The target is an Asp23/Gls24 family envelope stress response protein from Myxococcota.

Target sequence: MSPTDKRRLQGLRALLQDVVEHGSTAVERVHRTTADRTFAVLEAIPPVAGVAKVARDVHGAVLTGVYGSIRQVNRAVGEVLTAVIEESTKPSRE

Starting minibinder sequence: ESVAQVIAKLIIEAARYIGGDDDEDTEEVVEVAEKVIENGGKNPALVFLLFLYFDKFLDKKLN

Here is the predicted structure of the unmutated complex.
């Protein structure tokens, strides 16, 4: 692989990592905002308010896990891709 | 029963309470909620979609 191709692949890798990192954060924010509105309405309905409050708490923990896992996997994949691209320029045979 | 299935059932009850019977907007929300229940609550994207549909429903009925 040429040094120019290596730089282009590392640039693309970095761009995709940034898109996933910031994209997942933006999606998480919208997800929490819509969920909070839903739970606020459900908690205002007396027959279901108690169950809704518990569901809000459990769902909040699930969101943290889901979006945290996405970012964790993205970082791990990015580290592997960085290493693979670096290895692709090592001499093999002449 | 997962927490996502509980949420979907609560949203069905709330939508029917607010929108009433034979309401087109209520049926739209209920259909998505039923898909969440059928999926066993295992698809976080479908759960997110349900929240978006209910948010749209609320905008129509309360605003």
């Amino acid at each position: 692989m040429s040094p120019t191709d290596k730089r282009r692949l590392q640039g693309l890798r970095a761009l995709l990592q940034d898109v996933v990192e910031h994209g997942s954060t933006a999606v998480e924010r919208v997800h929490r905002t819509t969920a909070d509105r839903t739970f606020a309405v459900l908690e205002a309905i007396p027959p279901v308010a108690g169950v809704a409050k518990v569901a809000r708490d459990v769902h909040g923990a699930v969101l943290t896990g889901v979006y945290g896992s996405i970012r964790q996997v993205n970082r791990a994949v990015g580290e592997v891709l960085t290493a693979v691209i670096e290895e692709s320029t090592k001499p093999s045979r002449e | 029963e997962s927490v996502a299935q509980v949420i979907a059932k609560l949203i069905i009850e709330a939508a029917r309470y607010i929108g009433g019977d034979d309401d087109e907007d209520t049926e739209e929300v209920v259909e998505v909620a039923e898909k969440v229940i059928e999926n066993g609550g295992k698809n976080p994207a479908l759960v997110f979609l349900l929240f978006l549909y209910f948010d749209k429903f609320l905008d129509k009925k309360l605003n």

Every structure and effect on binding described here came from computational prediction, and none was measured.

## Trial 1: V47M and F54L

With V47M and F54L in binder helix 3, the modelled interaction got much weaker. V47 had only grazed target H59, while F54 lay against target T38 and V41. The variant could not be placed reliably, so neither substitution could be singled out. The starting design remained the current lead.

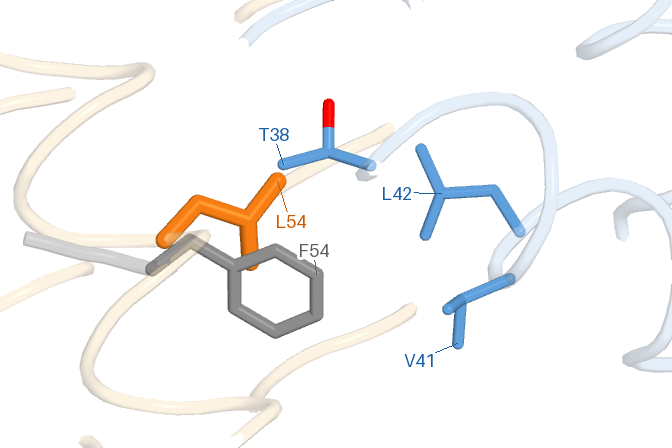
F54L beside target T38, V41 and L42, with the old side chain gray, the new one orange and target residues blue. Here and below, any dashes link polar atoms that lie close in one sampled model; the text counts only contacts that most of the models share.

## Trial 2: Y17E and F48Y

Y17E and F48Y were predicted to weaken binding. Binder position 17 had no stable target contact in either form, and Y48 met target V30 and H31 just as F48 had. The added hydroxyl may have been awkward to bury, but the contacts did not explain the loss.

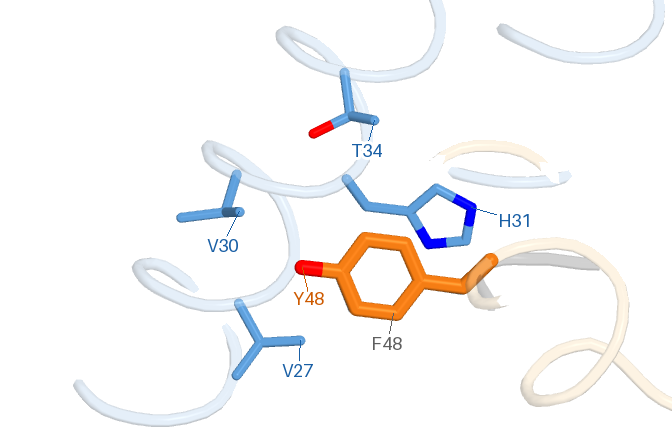
F48Y with target V27, V30, H31 and T34.

## Trial 3: L10E and A14L

After L10E and A14L in binder helix 1, the modelled interface deteriorated sharply, leaving no dependable pose. L10 had nestled among target L42, V48 and A52, a nonpolar patch where burying a carboxylate would probably be costly. A14 had brushed target L42 and I45, and leucine may have crowded them.

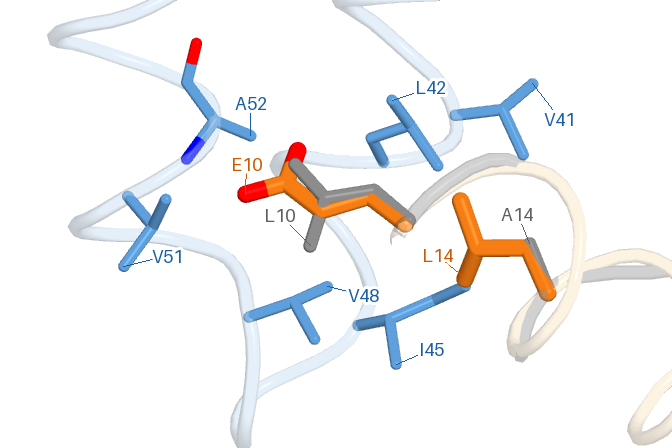
L10E and A14L laid onto the earlier design's pose, near target L42, I45, V48 and A52.

## Trial 4: I7L and F51K

Combining I7L with F51K made the modelled interaction far weaker. Binder I7 had rested on target F39, A55 and H59, and binder F51 spanned target H31, A35, T38, F39 and H59. No convincing complex emerged. Charged lysine was probably a poor replacement for that broad ring, although altered branching at position 7 may also have mattered.

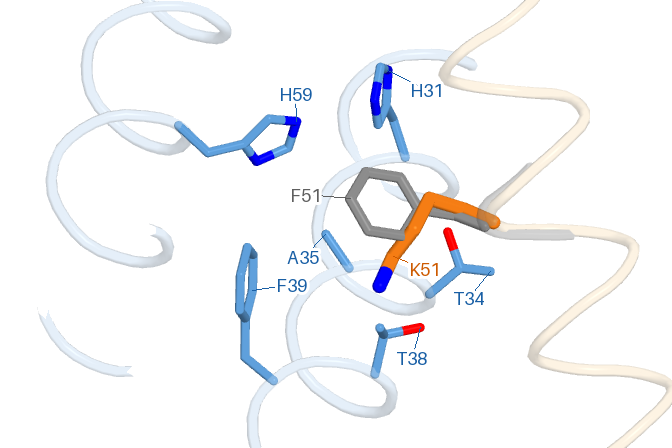
F51K laid onto the earlier design's pose, among target H31, A35, T38, F39 and H59.

## Trial 5: F48W and F51G

F48W and F51G were predicted to weaken binding greatly, and the binder's placement became uncertain. Glycine removed the ring that had covered target A35, T38 and F39, and it also tends to destabilize helices. Tryptophan added bulk where F48 had met target V30 and H31. Either could have contributed.

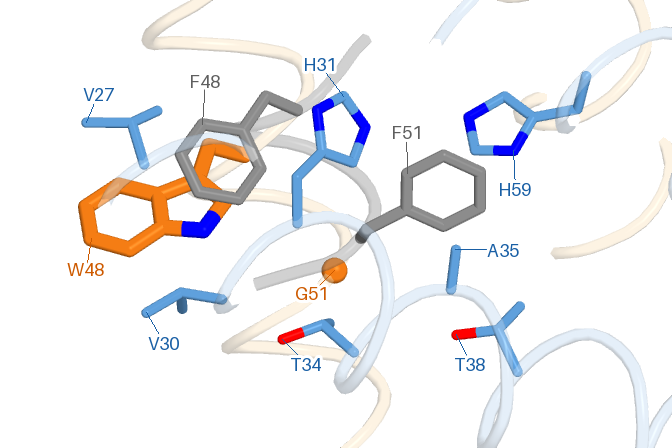
F51G and F48W with target V30, H31, A35, T38 and H59.

## Trial 6: G19A and K56F

G19A with K56F left the modelled interaction essentially unchanged, and neither was kept. These binder positions made no lasting target contact before or after, which plausibly explained the indifference. Elsewhere, binder F54 lost its contact with target V41 at no evident cost.

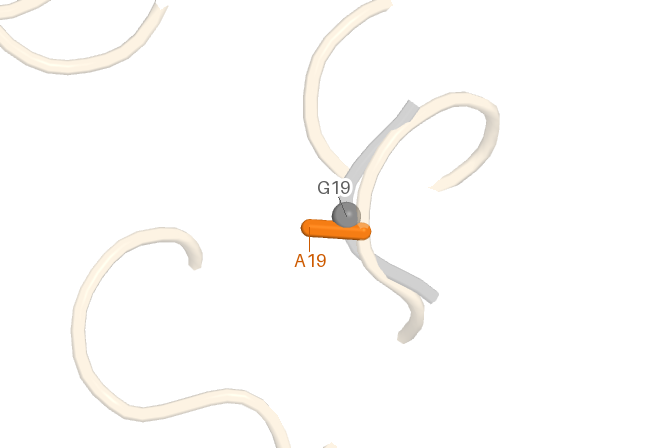
G19A, with no target residue close enough to be drawn.

## Trial 7: I11Y and N63L

When I11Y and N63L were introduced, the modelled interface deteriorated severely. Binder I11 had sat against target T38, whereas N63, at the binder's tail, had no regular partner. A bulky tyrosine in the contact face seemed the likelier cause, but there was no trustworthy pose to confirm it.

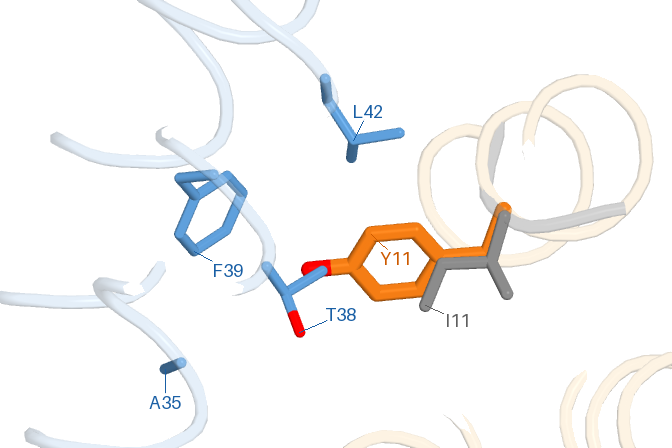
I11Y laid onto the earlier design's pose, beside target A35, T38, F39 and L42.

## Trial 8: V3L and A14E

The pair V3L and A14E gave a much weaker modelled interaction, with no settled binding geometry. Binder V3 had fitted against target A55 and V58, where leucine may have been too long. Glutamate at binder position 14 would have brought a charge close to the nonpolar target residues L42 and I45.

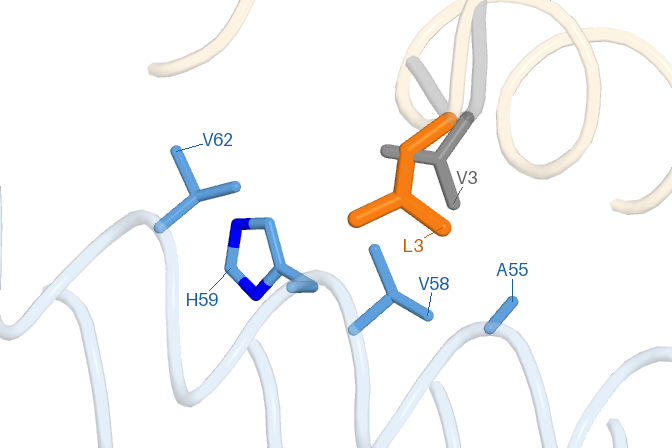
V3L laid onto the earlier design's pose, near target A55, V58, H59 and V62.

## Trial 9: I7Q and F48L

Together, I7Q and F48L were predicted to weaken binding by a wide margin. Glutamine put a polar amide where I7 had covered target F39, A55 and H59, plausibly spoiling hydrophobic packing. Leucine replaced the ring next to target V30 and H31. The new contacts could not be determined, nor the two effects separated.

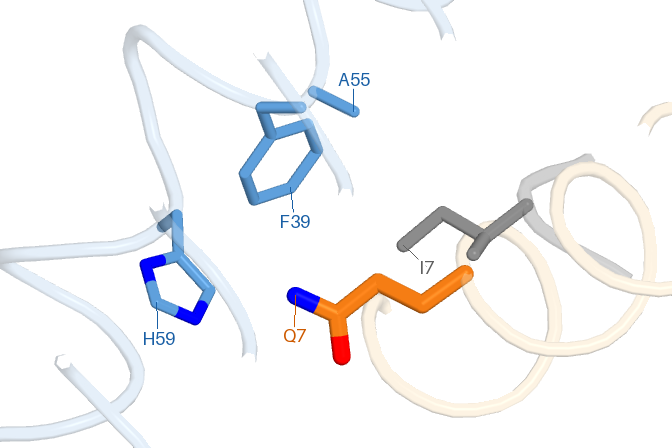
I7Q with target F39, A55 and H59.

## Trial 10: I11T and A14M

With I11T and A14M, the modelled interface deteriorated drastically and no reliable arrangement remained. Threonine offered less nonpolar surface than I11 had presented to target T38. Methionine may have needed more room than A14 had occupied beside target L42 and I45.

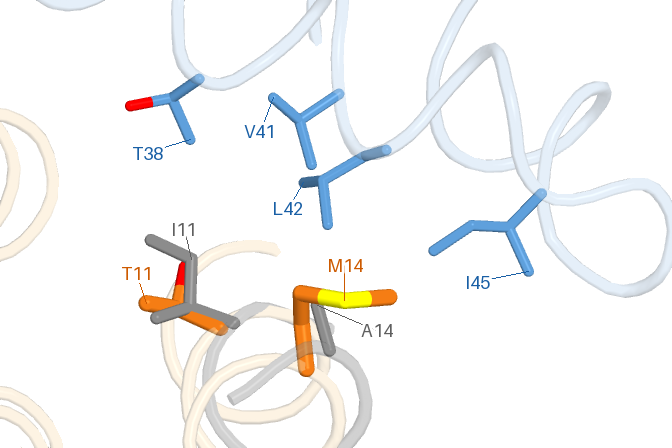
A14M and I11T with target T38, V41, L42 and I45.

## Trial 11: L10Y and F48Y

L10Y and F48Y made the modelled interaction far weaker, leaving the pose unresolved. F48Y, facing target V30 and H31, had accompanied a smaller loss in trial 2. That suggested an additional penalty from L10Y, whose rigid ring may not have fitted leucine's place among target L42, V48 and A52.

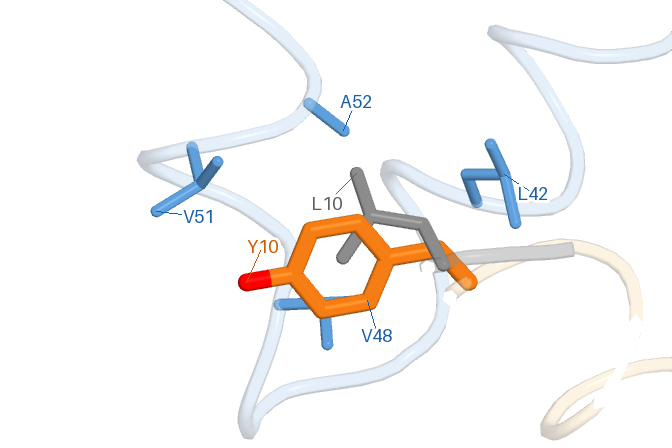
L10Y with target L42, V48, V51 and A52.

## Trial 12: A14L and F51T

The substitutions A14L and F51T were predicted to weaken binding heavily, and yielded no credible complex. Threonine probably could not match the reach of F51 from target H31 to F39 and H59. Leucine again enlarged a small binder residue near target L42 and I45. The starting design was still the current lead.

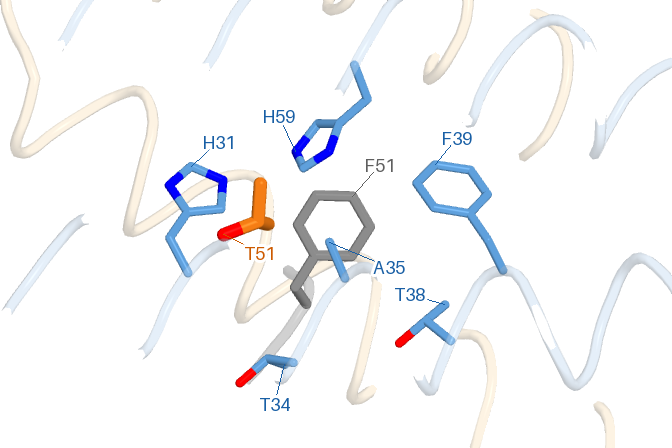
F51T with target H31, T34, A35, T38, F39 and H59.

## Trial 13: E13L and Y17I

With E13L and Y17I in binder helix 1, the modelled interface improved, and this variant became the current lead. L13 only skimmed target V48, as glutamate had. I17 lightly touched target I45, whereas tyrosine had lacked a steady partner, and binder D55 gained contact with target T34. Extra aliphatic surface beside the target loop may have helped, though neither substitution was tested alone.

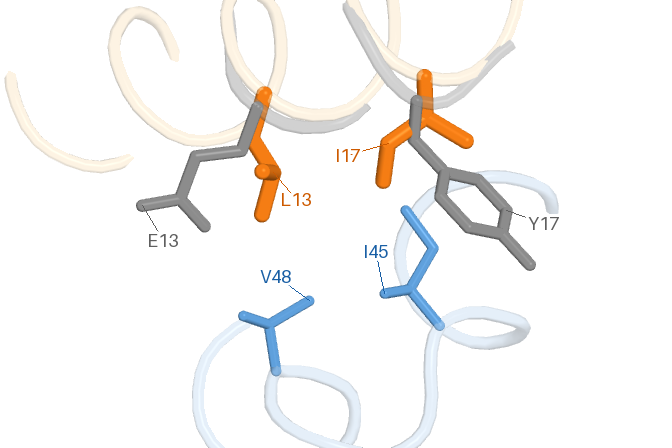
E13L and Y17I with target I45 and V48.

## Trial 14: L10I, L13E, F48L and L58I

L10I, L13E, F48L and L58I were jointly predicted to strengthen binding, and all were carried forward. In binder helix 1, I10 retained target L42, V48 and A52 and also reached V51. The restored E13 now lay against target V48, and binder I11 picked up target L42.

Helix 3 gave up some packing. Binder L48 kept target H31 but released V27 and V30, while I58 kept target V41 but released R37. Binder F51 left target F39, and D55 stopped packing against target T34 and R37. In return, binder L52 met target T34 and binder F54 met target L42. A closer fit of branched isoleucine in the nonpolar patch may have outweighed the losses, but the gain belonged to the whole set.

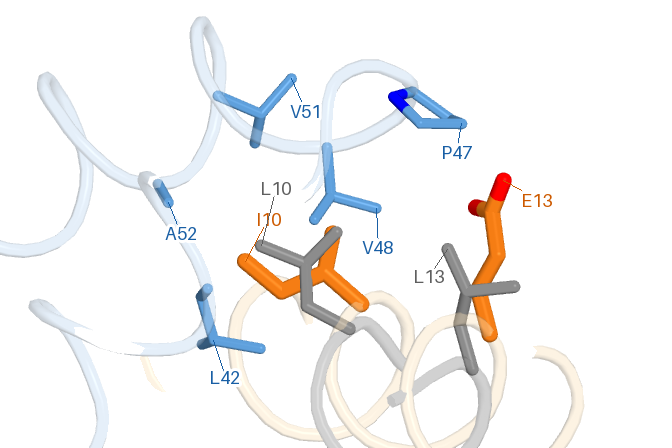
L10I and L13E with target L42, P47, V48, V51 and A52.

## Trial 15: I10V and L48Y

After I10V and L48Y, the modelled interaction got weaker, so the current lead stood. The shorter V10 held target L42, V48 and V51 but no longer reached A52. Y48 spread beyond target H31 to V30 and T34, while binder F51 and L52 both lost T34. Valine may have underfilled its site, and tyrosine may have displaced its neighbors.

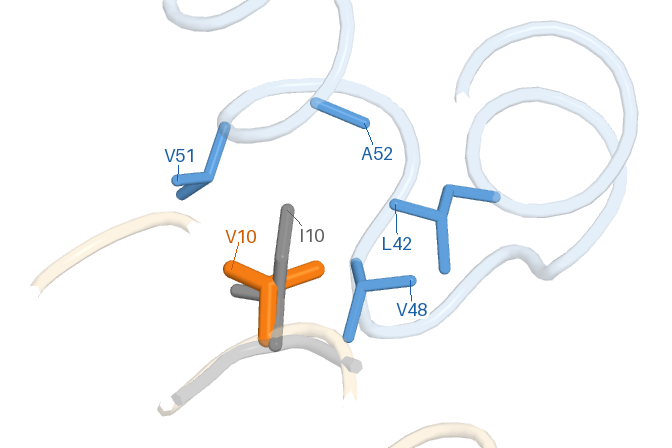
I10V with target L42, V48, V51 and A52.

## Trial 16: G19A and F54T

When G19A and F54T were introduced, the modelled interface improved, and both entered the current lead. T54 retained only target T38, giving up the ring's contacts with V41 and L42, and binder L52 lost target T34. However, binder L48 gained target V30, binder F51 recovered target F39, and binder L62 reached target V41.

A smaller residue at position 54 may have let helix 3 settle better along the target. A19 remained without stable target contact but could have steadied helix 1. G19A had been part of a neutral pair in trial 6, though in a different background, so its share remained unclear.

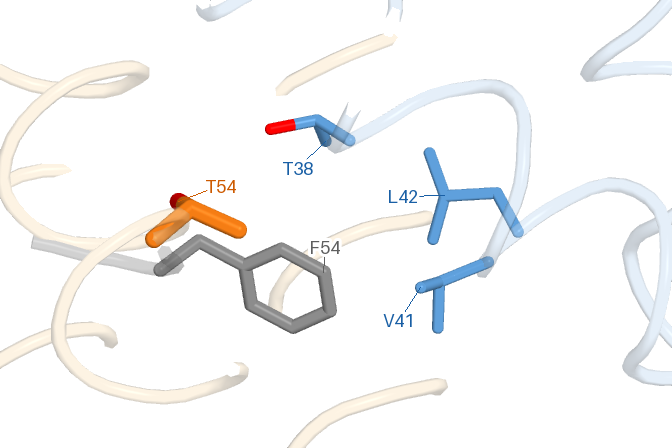
F54T with target T38, V41 and L42.

## Trial 17: I58V and L62S

I58V and L62S were predicted to weaken binding and were not retained. Binder I58 and L62 had both leaned on target V41. Valine preserved that contact, but serine did not. Reduced nonpolar cover of V41 probably outweighed the renewed contact between binder L52 and target T34.

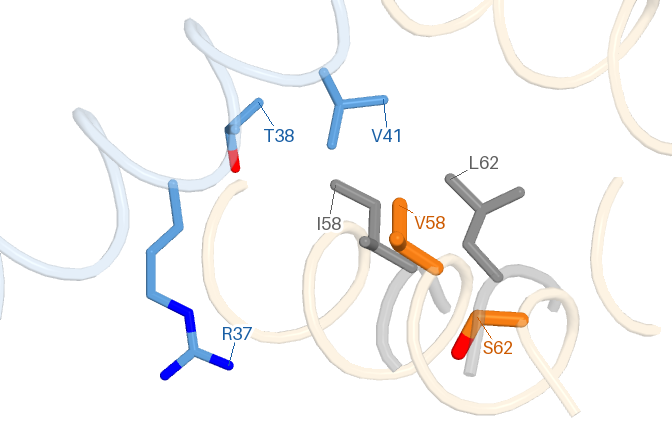
I58V and L62S with target R37, T38 and V41.

## The final design

The best design came from trial 16 and was predicted to bind far more strongly than the start, with a confidently modelled interface. It carried L10I, Y17I, G19A, F48L, F54T and L58I, with position 13 back at glutamate.

Final sequence: ESVAQVIAKIIIEAARIIAGDDDEDTEEVVEVAEKVIENGGKNPALVLLLFLYTDKFIDKKLN

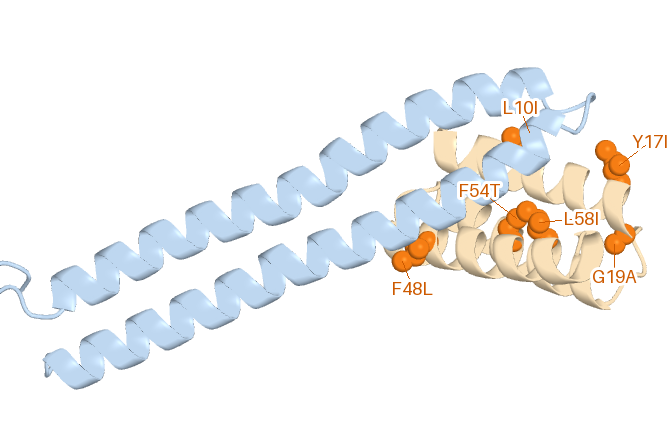
The whole final complex, with the target pale blue, the binder pale orange and side chains that differ from the start as orange spheres.

## What the predictions favored

The predictions favored a mostly nonpolar face built from two binder helices. On helix 1, branched aliphatic side chains carried the interface: V3 against target A55 and V58, I7 against target F39, A55 and H59, I10 against target L42, V48, V51 and A52, and I11 against target T38. Binder E13 and I18 met the target loop at V48 and I45, respectively.

On helix 3, the preferred arrangement centered on aromatic F51, spanning target H31, T34, A35, T38, F39 and H59. Smaller residues flanked it, with L48 on target V30 and H31 and T54 on target T38. Binder P44 met target V66, binder V47 met target H31, and hydrophobic I58 and L62 covered target V41. Acidic D55 formed a salt bridge with target R37.

The changes to avoid, on these predictions, were replacing binder F51, enlarging A14, placing polar or aromatic residues at 10 or 11, placing polar ones at 7 or 62, and using tyrosine or tryptophan at 48. Because substitutions always came in groups, each of these preferences remained an inference.